Point mutations in a helical minibinder against a dirigent protein

The target is a dirigent protein from unclassified Alphaproteobacteria, or possibly one domain of it: MRQLFVSTTAILLLAATASVAQETSLVGFPTSADNTQYTRQHVIEVDDVPGHQIRVFAIRRTFPKDPPIIGGLALKEQLSRGLTDYISNSGTGNFYGTYVLENGDKFFTRSSLVAHKAGAGLSSITVGRITGGTGKFATMQGEVRTLVTSDQAAGINEGFTTIEYVLNPETDAKASRAPAAGQR

The starting design is a minibinder of 71 residues: MSRKEERERRKRRIRRFIRRFLRRAMRIYQDLVEELESTDDEEEQELIKKMLRALLEMMKIFYRAYRELER

The two are predicted to dock like this:
Amino acid sequence: MRQLFVSTTAILLLAATASVAQETSLVGFPTSADNTQYTRQHVIEVDDVPGHQIRVFAIRRTFPKDPPIIGGLALKEQLSRGLTDYISNSGTGNFYGTYVLENGDKFFTRSSLVAHKAGAGLSSITVGRITGGTGKFATMQGEVRTLVTSDQAAGINEGFTTIEYVLNPETDAKASRAPAAGQR
Amino acid sequence: MSRKEERERRKRRIRRFIRRFLRRAMRIYQDLVEELESTDDEEEQELIKKMLRALLEMMKIFYRAYRELER
Repeated sequence: MRQLFVSTTAILLLAATASVAQETSLVGFPTSADNTQYTRQHVIEVDDVPGHQIRVFAIRRTFPKDPPIIGGLALKEQLSRGLTDYISNSGTGNFYGTYVLENGDKFFTRSSLVAHKAGAGLSSITVGRITGGTGKFATMQGEVRTLVTSDQAAGINEGFTTIEYVLNPETDAKASRAPAAGQR
Repeated sequence: MSRKEERERRKRRIRRFIRRFLRRAMRIYQDLVEELESTDDEEEQELIKKMLRALLEMMKIFYRAYRELER
């Protein structure tokens, strides 16, 4: 094998990348009626059991004060479009997110939702992943999580989203393969 | 090591603690939501709802601290 000098180079590169490029960034933002607007909603009753609804929705969020900073840029707006399949506020859903930064660059997410009825409202968890982006976010990777608790009788409608991400991750080839066992 | 380097190292350490807390709190949140669905006792349901709300608020506070430490 004529790879001994390549193995030495790979070791040096791994050490450098381990010390600089490995940390993820974390950003979060709250959600409430104050920063969230439904721009479209459509409900279809399924009529097989009481309270079975399919809902298609679009949500727009804005951040006029203290916007989240993602990749060094302020988040201008966040759009979510999706579908839920609930029986009396319990069930599942899927939705797609668009994040528009102040310079017009974007990143996109795909998420799955599980919700459980909680009185007249619900509690839910959403887990998603970054699926792509434009400009500065073209190689972004990360995970999105959103927690929601609502209770109409108590007047509660609260949520919080976190995004854990890396803008320019290591290439997949290195992440999927251990370095060859070079001479040590 | 300078005072600035020590302060930056402490900030990184605290940020790591906050990241661990947030990940763990999301798991606890999910477990509580499942527990809420599994009980039909109204007093237990109200307690669990209060715990979910408190946990969500704590996560917001910890994230705010995390952001302050990034500056």

The site lies mostly on the target's β-strands. Target residues Leu26, Ile125, Leu147 and Phe160 offer nonpolar surface, Ser123, Thr149 and Thr162 offer hydroxyl groups, and Asp66, Asp151, Glu158 and Glu164 supply negative charge. The binder lays two helices across this surface. All structures and effects on binding described here come from computation, and none has been measured.

Round 1 tests R67E, and the mutant ranks about level with the starting design. Arg67, on the binder's second helix, forms a salt bridge with target Asp66, whereas the glutamate finds no lasting partner. Since even a charge reversal is tolerated, this bridge appears to contribute little. The starting design remains the running best.

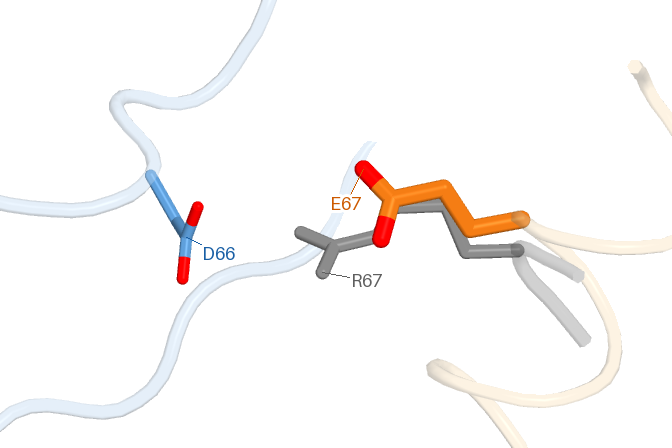
R67E is shown near target Asp66, with the old side chain in gray, the new one in orange and the target's residues in blue. The close-ups each come from a single predicted structure, whose polar contacts are dashed; the text follows the consensus of the predictions, so the two can differ.

In round 2, L56A is predicted to bind worse and is dropped. Leu56, midway along the binder's second helix, rests against target Leu147, Glu158 and Phe160. The alanine variant cannot be placed reliably, so its contacts are unknown. A methyl group is probably too short to cover the largely nonpolar patch that leucine occupies.

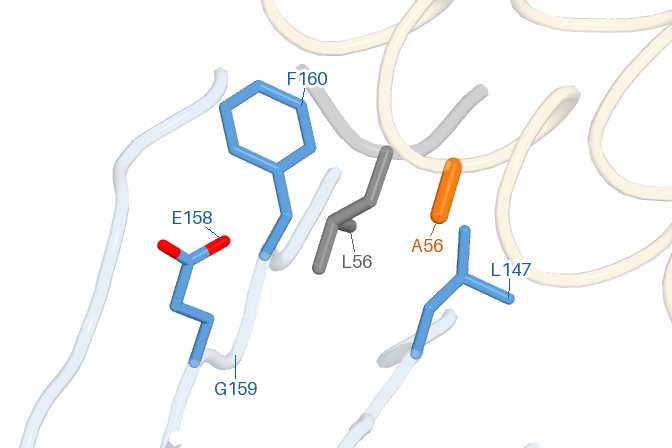
L56A is shown with target Leu147, Glu158, Gly159 and Phe160.

Round 3 introduces Y29M, with no appreciable change in rank. On the binder's first helix, Tyr29 lies against target Leu147 and hydrogen bonds to Thr149 and the backbone of Val148. Methionine keeps only the Leu147 contact. Elsewhere, binder Leu22, Arg23 and Val33 gain contacts with target Leu26, Thr24 and Val114, respectively, while binder Met59 leaves Leu147. These shifts may offset the lost hydrogen bonds. Tyrosine is retained.

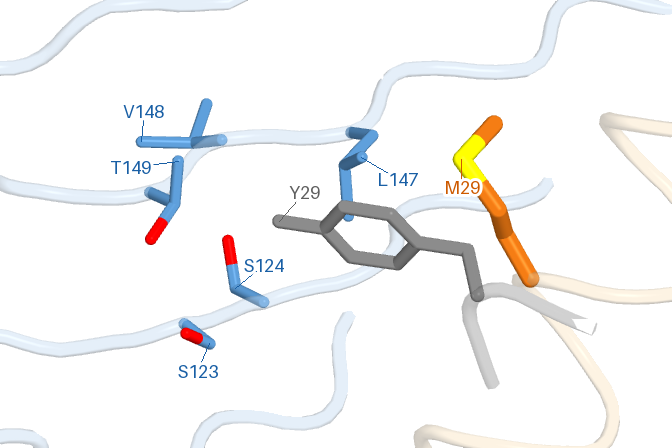
Y29M is shown with target Ser123, Ser124, Leu147, Val148 and Thr149.

E70D, in round 4, scores about the same as the running best and is not adopted. Glu70 sits at the end of the binder's second helix and makes no persistent contact with the target. The aspartate variant's placement is uncertain, but little effect is plausible when a side chain outside the interface is shortened and keeps its charge.

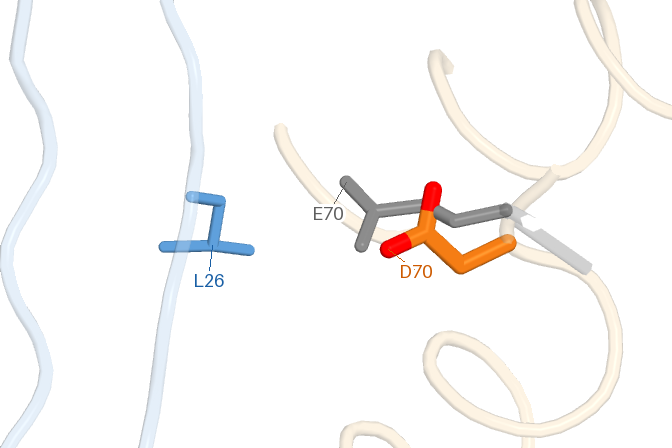
E70D is shown with target Leu26.

Round 5 tests L52Q, which is expected to enhance affinity greatly. Leu52, on the binder's second helix, only grazes target Ser123 and Thr149, whereas glutamine forms a hydrogen bond with Ser123. Binder Tyr29 now bonds to the same serine, and binder Gln45 to the backbone of target Gly119. An amide can both donate and accept hydrogen bonds, so it probably suits this hydroxyl-bearing spot better than a hydrocarbon does. The L52Q design becomes the running best.

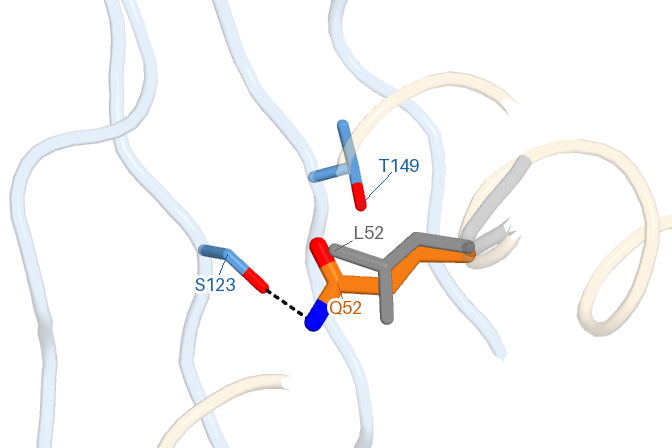
L52Q is shown with target Ser123 and Thr149.

With R67F in round 6, the modelled interaction gets weaker, and the mutation is discarded. The salt bridge to target Asp66 gives way to a phenyl ring lying against that residue, and the distant bridge between binder Arg19 and target Glu164 disappears. R67E removes the Asp66 bridge without penalty, so that loss alone is an unlikely cause. The cost more plausibly comes from setting a bulky nonpolar ring beside a carboxylate, or from the disturbance at Arg19.

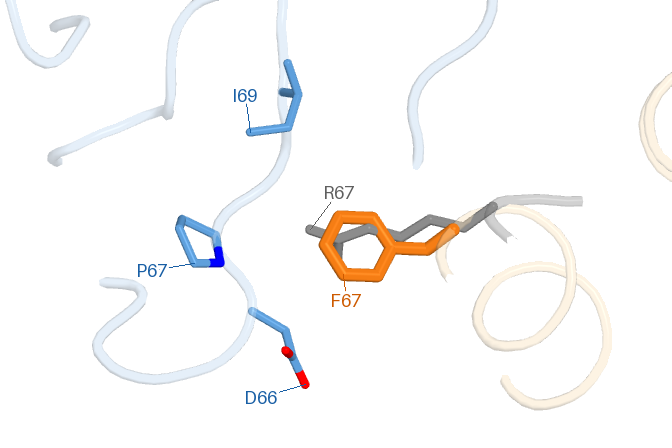
R67F is shown with target Asp66, Pro67 and Ile69.

In round 7, E70A leaves the rank essentially unchanged. Neither glutamate nor alanine at this binder position engages the target consistently. Together with E70D, this suggests that neither the length nor the charge of the side chain matters much. The running best keeps Glu70.

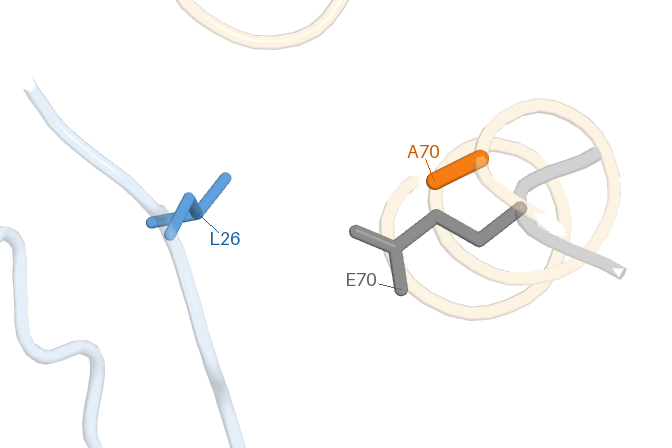
E70A is shown with target Leu26.

Round 8 makes R23N, which is predicted to bind about as well as the running best. Arg23, on the binder's first helix, pairs with target Glu164, while the shorter, neutral asparagine hardly reaches it. Binder Arg19 also pairs with Glu164, which may make the Arg23 bridge dispensable. The mutation is not carried forward.

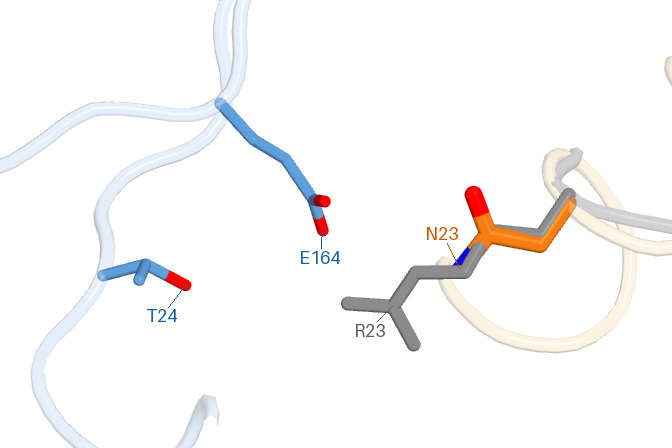
R23N is shown with target Thr24 and Glu164.

R67Q, in round 9, ranks alongside the running best and does not replace it. Glutamine gives up the bridge to target Asp66 and holds no stable contact of its own, while binder Tyr63 picks up target Leu26. Position 67 thus accepts positive, negative and neutral polar residues, which supports the inference that phenylalanine's bulk or nonpolar character is the difficulty in round 6.

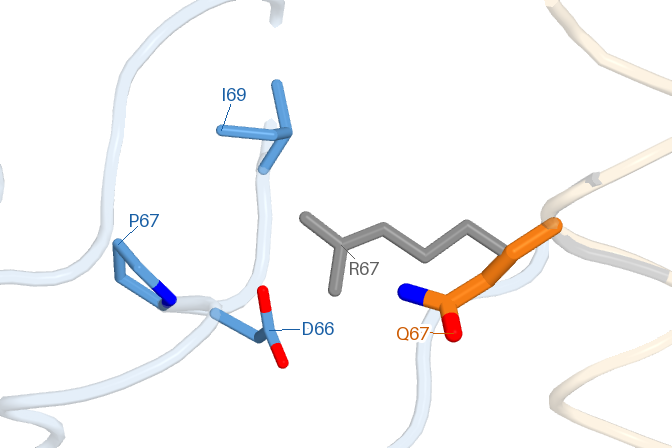
R67Q is shown with target Asp66, Pro67 and Ile69.

Round 10 tests Y66L, and the mutant scores below the running best. Near the end of the binder's second helix, both tyrosine and leucine lean on target Leu26. The only contact lost is a remote one, between binder Met26 and target Thr162, so the contacts do not clearly explain the result. The broad ring may simply cover Leu26 better. Tyr66 stays.

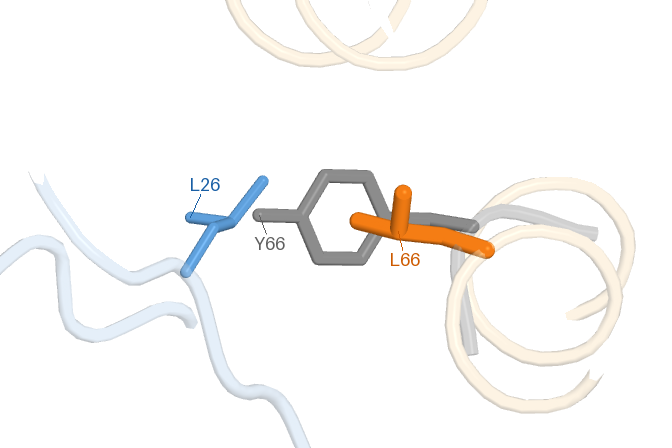
Y66L is shown with target Leu26.

In round 11, Q45F is expected to reduce affinity and is set aside. Gln45, early in the binder's second helix, hydrogen bonds to the backbone of Gly119 in a target loop. Phenylalanine cannot make that bond and merely brushes target Lys117, Ala118 and Gly119. Binder Arg19 also loses target Glu164, and binder Lys49 loses target Thr149. This loop seems to favor a polar partner and to offer a ring little to settle against.

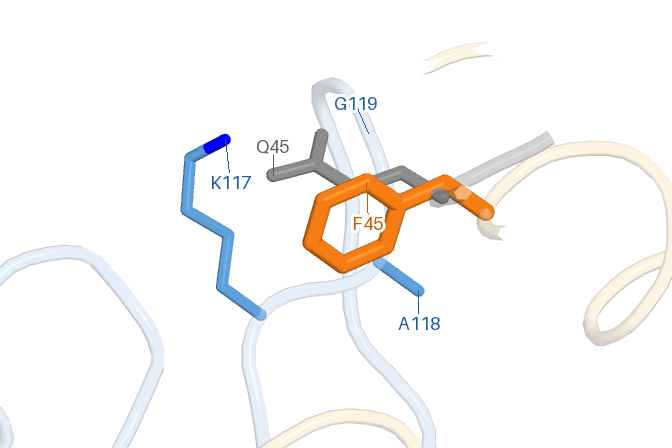
Q45F is shown with target Lys117, Ala118 and Gly119.

L36A, in round 12, ranks lower than the running best. Leu36, late in the binder's first helix, fits against target His116 and Ala118. With alanine, these contacts give way to a hydrogen bond from the binder backbone to His116. The links from binder Arg19 to target Glu164 and from binder Tyr29 to target Ser123 are also lost. The new bond apparently cannot make up for these losses, and leucine is kept.

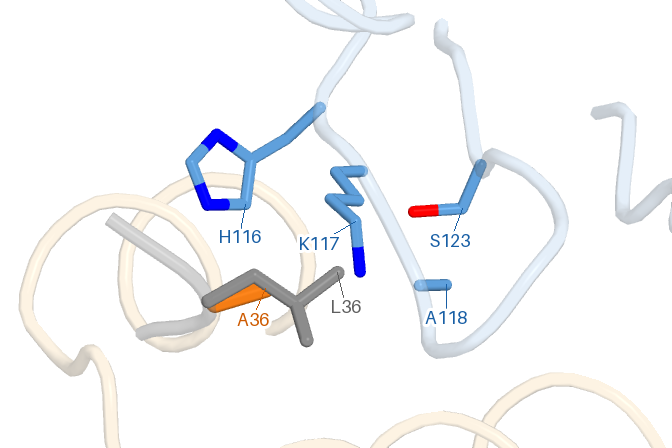
L36A is shown with target His116, Lys117, Ala118 and Ser123.

Round 13 introduces M26D, and the modelled interaction weakens. Met26, on the binder's first helix, lies along target Arg145 and Thr162. Aspartate forms a salt bridge with Arg145, and binder Tyr29, Glu37 and Arg53 gain contacts with target Ile125, His116 and Glu158, respectively. However, binder Arg19, Tyr29 and Leu36 lose their respective links to target Glu164, Ser123 and His116. Stripping water from a short, charged side chain probably costs more here than the bridge returns. The mutation is rejected.

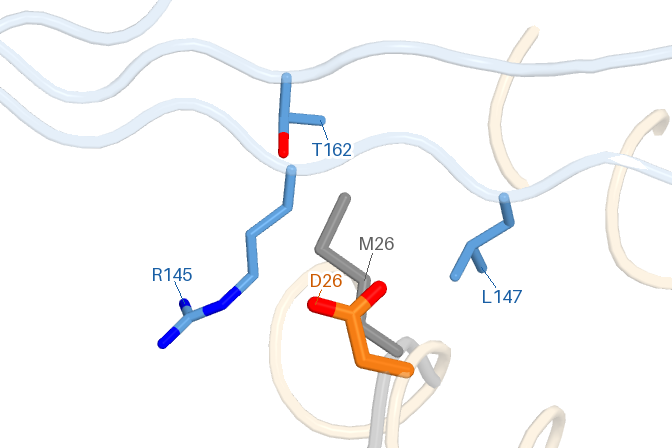
M26D is shown with target Arg145, Leu147 and Thr162.

In round 14, L22F is predicted to bind worse and is not kept. Leu22, on the binder's first helix, makes only glancing contact with target Leu26, whereas phenylalanine presses against Leu26, Phe160 and Thr162. Yet the neighbors along the helix suffer, as binder Arg19, Met26 and Tyr29 lose target Glu164, Thr162 and Ser123, respectively, although Tyr29 gains Ile125. The ring may win its contacts by displacing more useful ones.

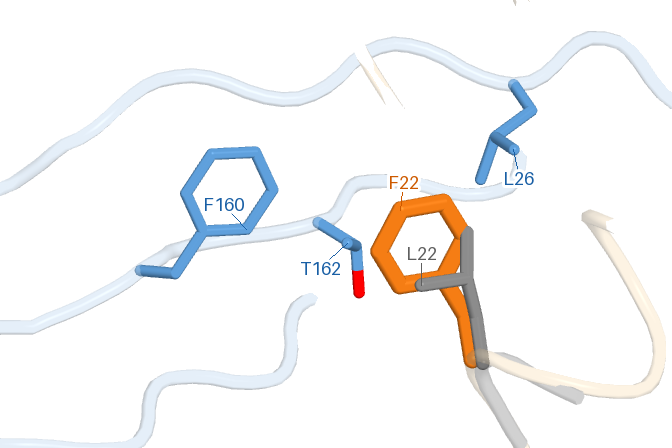
L22F is shown with target Leu26, Phe160 and Thr162.

Round 15 tests V33F, which scores far above the running best. Val33, on the binder's first helix, scarcely reaches target His116 and Ser123. Phenylalanine spreads across Val114, Ala115, His116, Ser123 and Ile125 on the target's strands. Binder Tyr29 and Gln45 gain contacts with target Ile125 and Ala118, respectively, and binder Arg71 pairs with target Asp66. No contact is lost elsewhere, in contrast to L22F, which suggests that this ring fills available space. The mutation is adopted.

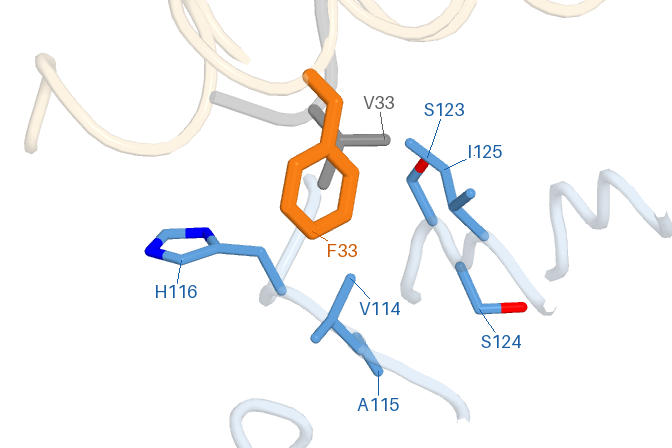
V33F is shown with target Val114, Ala115, His116, Ser123, Ser124 and Ile125.

The best design overall is L52Q+V33F, which ranks far higher than the starting design and has a confidently predicted interface. Its sequence is: MSRKEERERRKRRIRRFIRRFLRRAMRIYQDLFEELESTDDEEEQELIKKMQRALLEMMKIFYRAYRELER

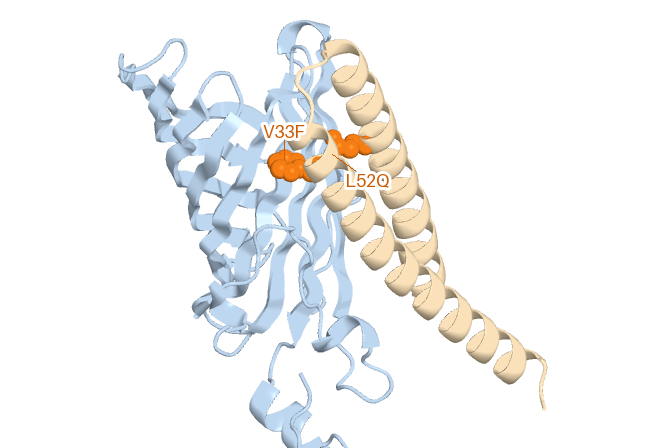
The final complex is shown with the target in pale blue, the binder in pale orange and the side chains changed by L52Q+V33F as orange spheres.

Against this target, the predictions favor a binder that covers the strands with substantial nonpolar side chains and gives nearby polar groups a hydrogen-bonding partner. The clearest preferences are an aromatic ring at binder position 33, over target Val114, His116 and Ile125, and an amide at position 52, facing target Ser123. Among the residues compared, they also favor the binder's Met26, Leu36, Leu56 and Tyr66 for packing, and its Gln45 for the target loop at Gly119. Binder position 29 accepts tyrosine or methionine against target Leu147. Binder Arg19 and Tyr63 sit in the interface but are untested, although the Arg19 bridge to target Glu164 is missing from several lower-ranked designs.

Binder positions 23 and 70 tolerate the substitutions tried, and position 67 tolerates the polar ones, so the salt bridges at 23 and 67 appear optional. The predictions disfavor trimming the leucines at 36 and 56 to alanine, replacing the ring at 66 with leucine, placing aspartate at 26, and introducing phenylalanine at 22, 45 or 67. They favor added bulk where it fills a gap and leaves the surrounding contacts intact.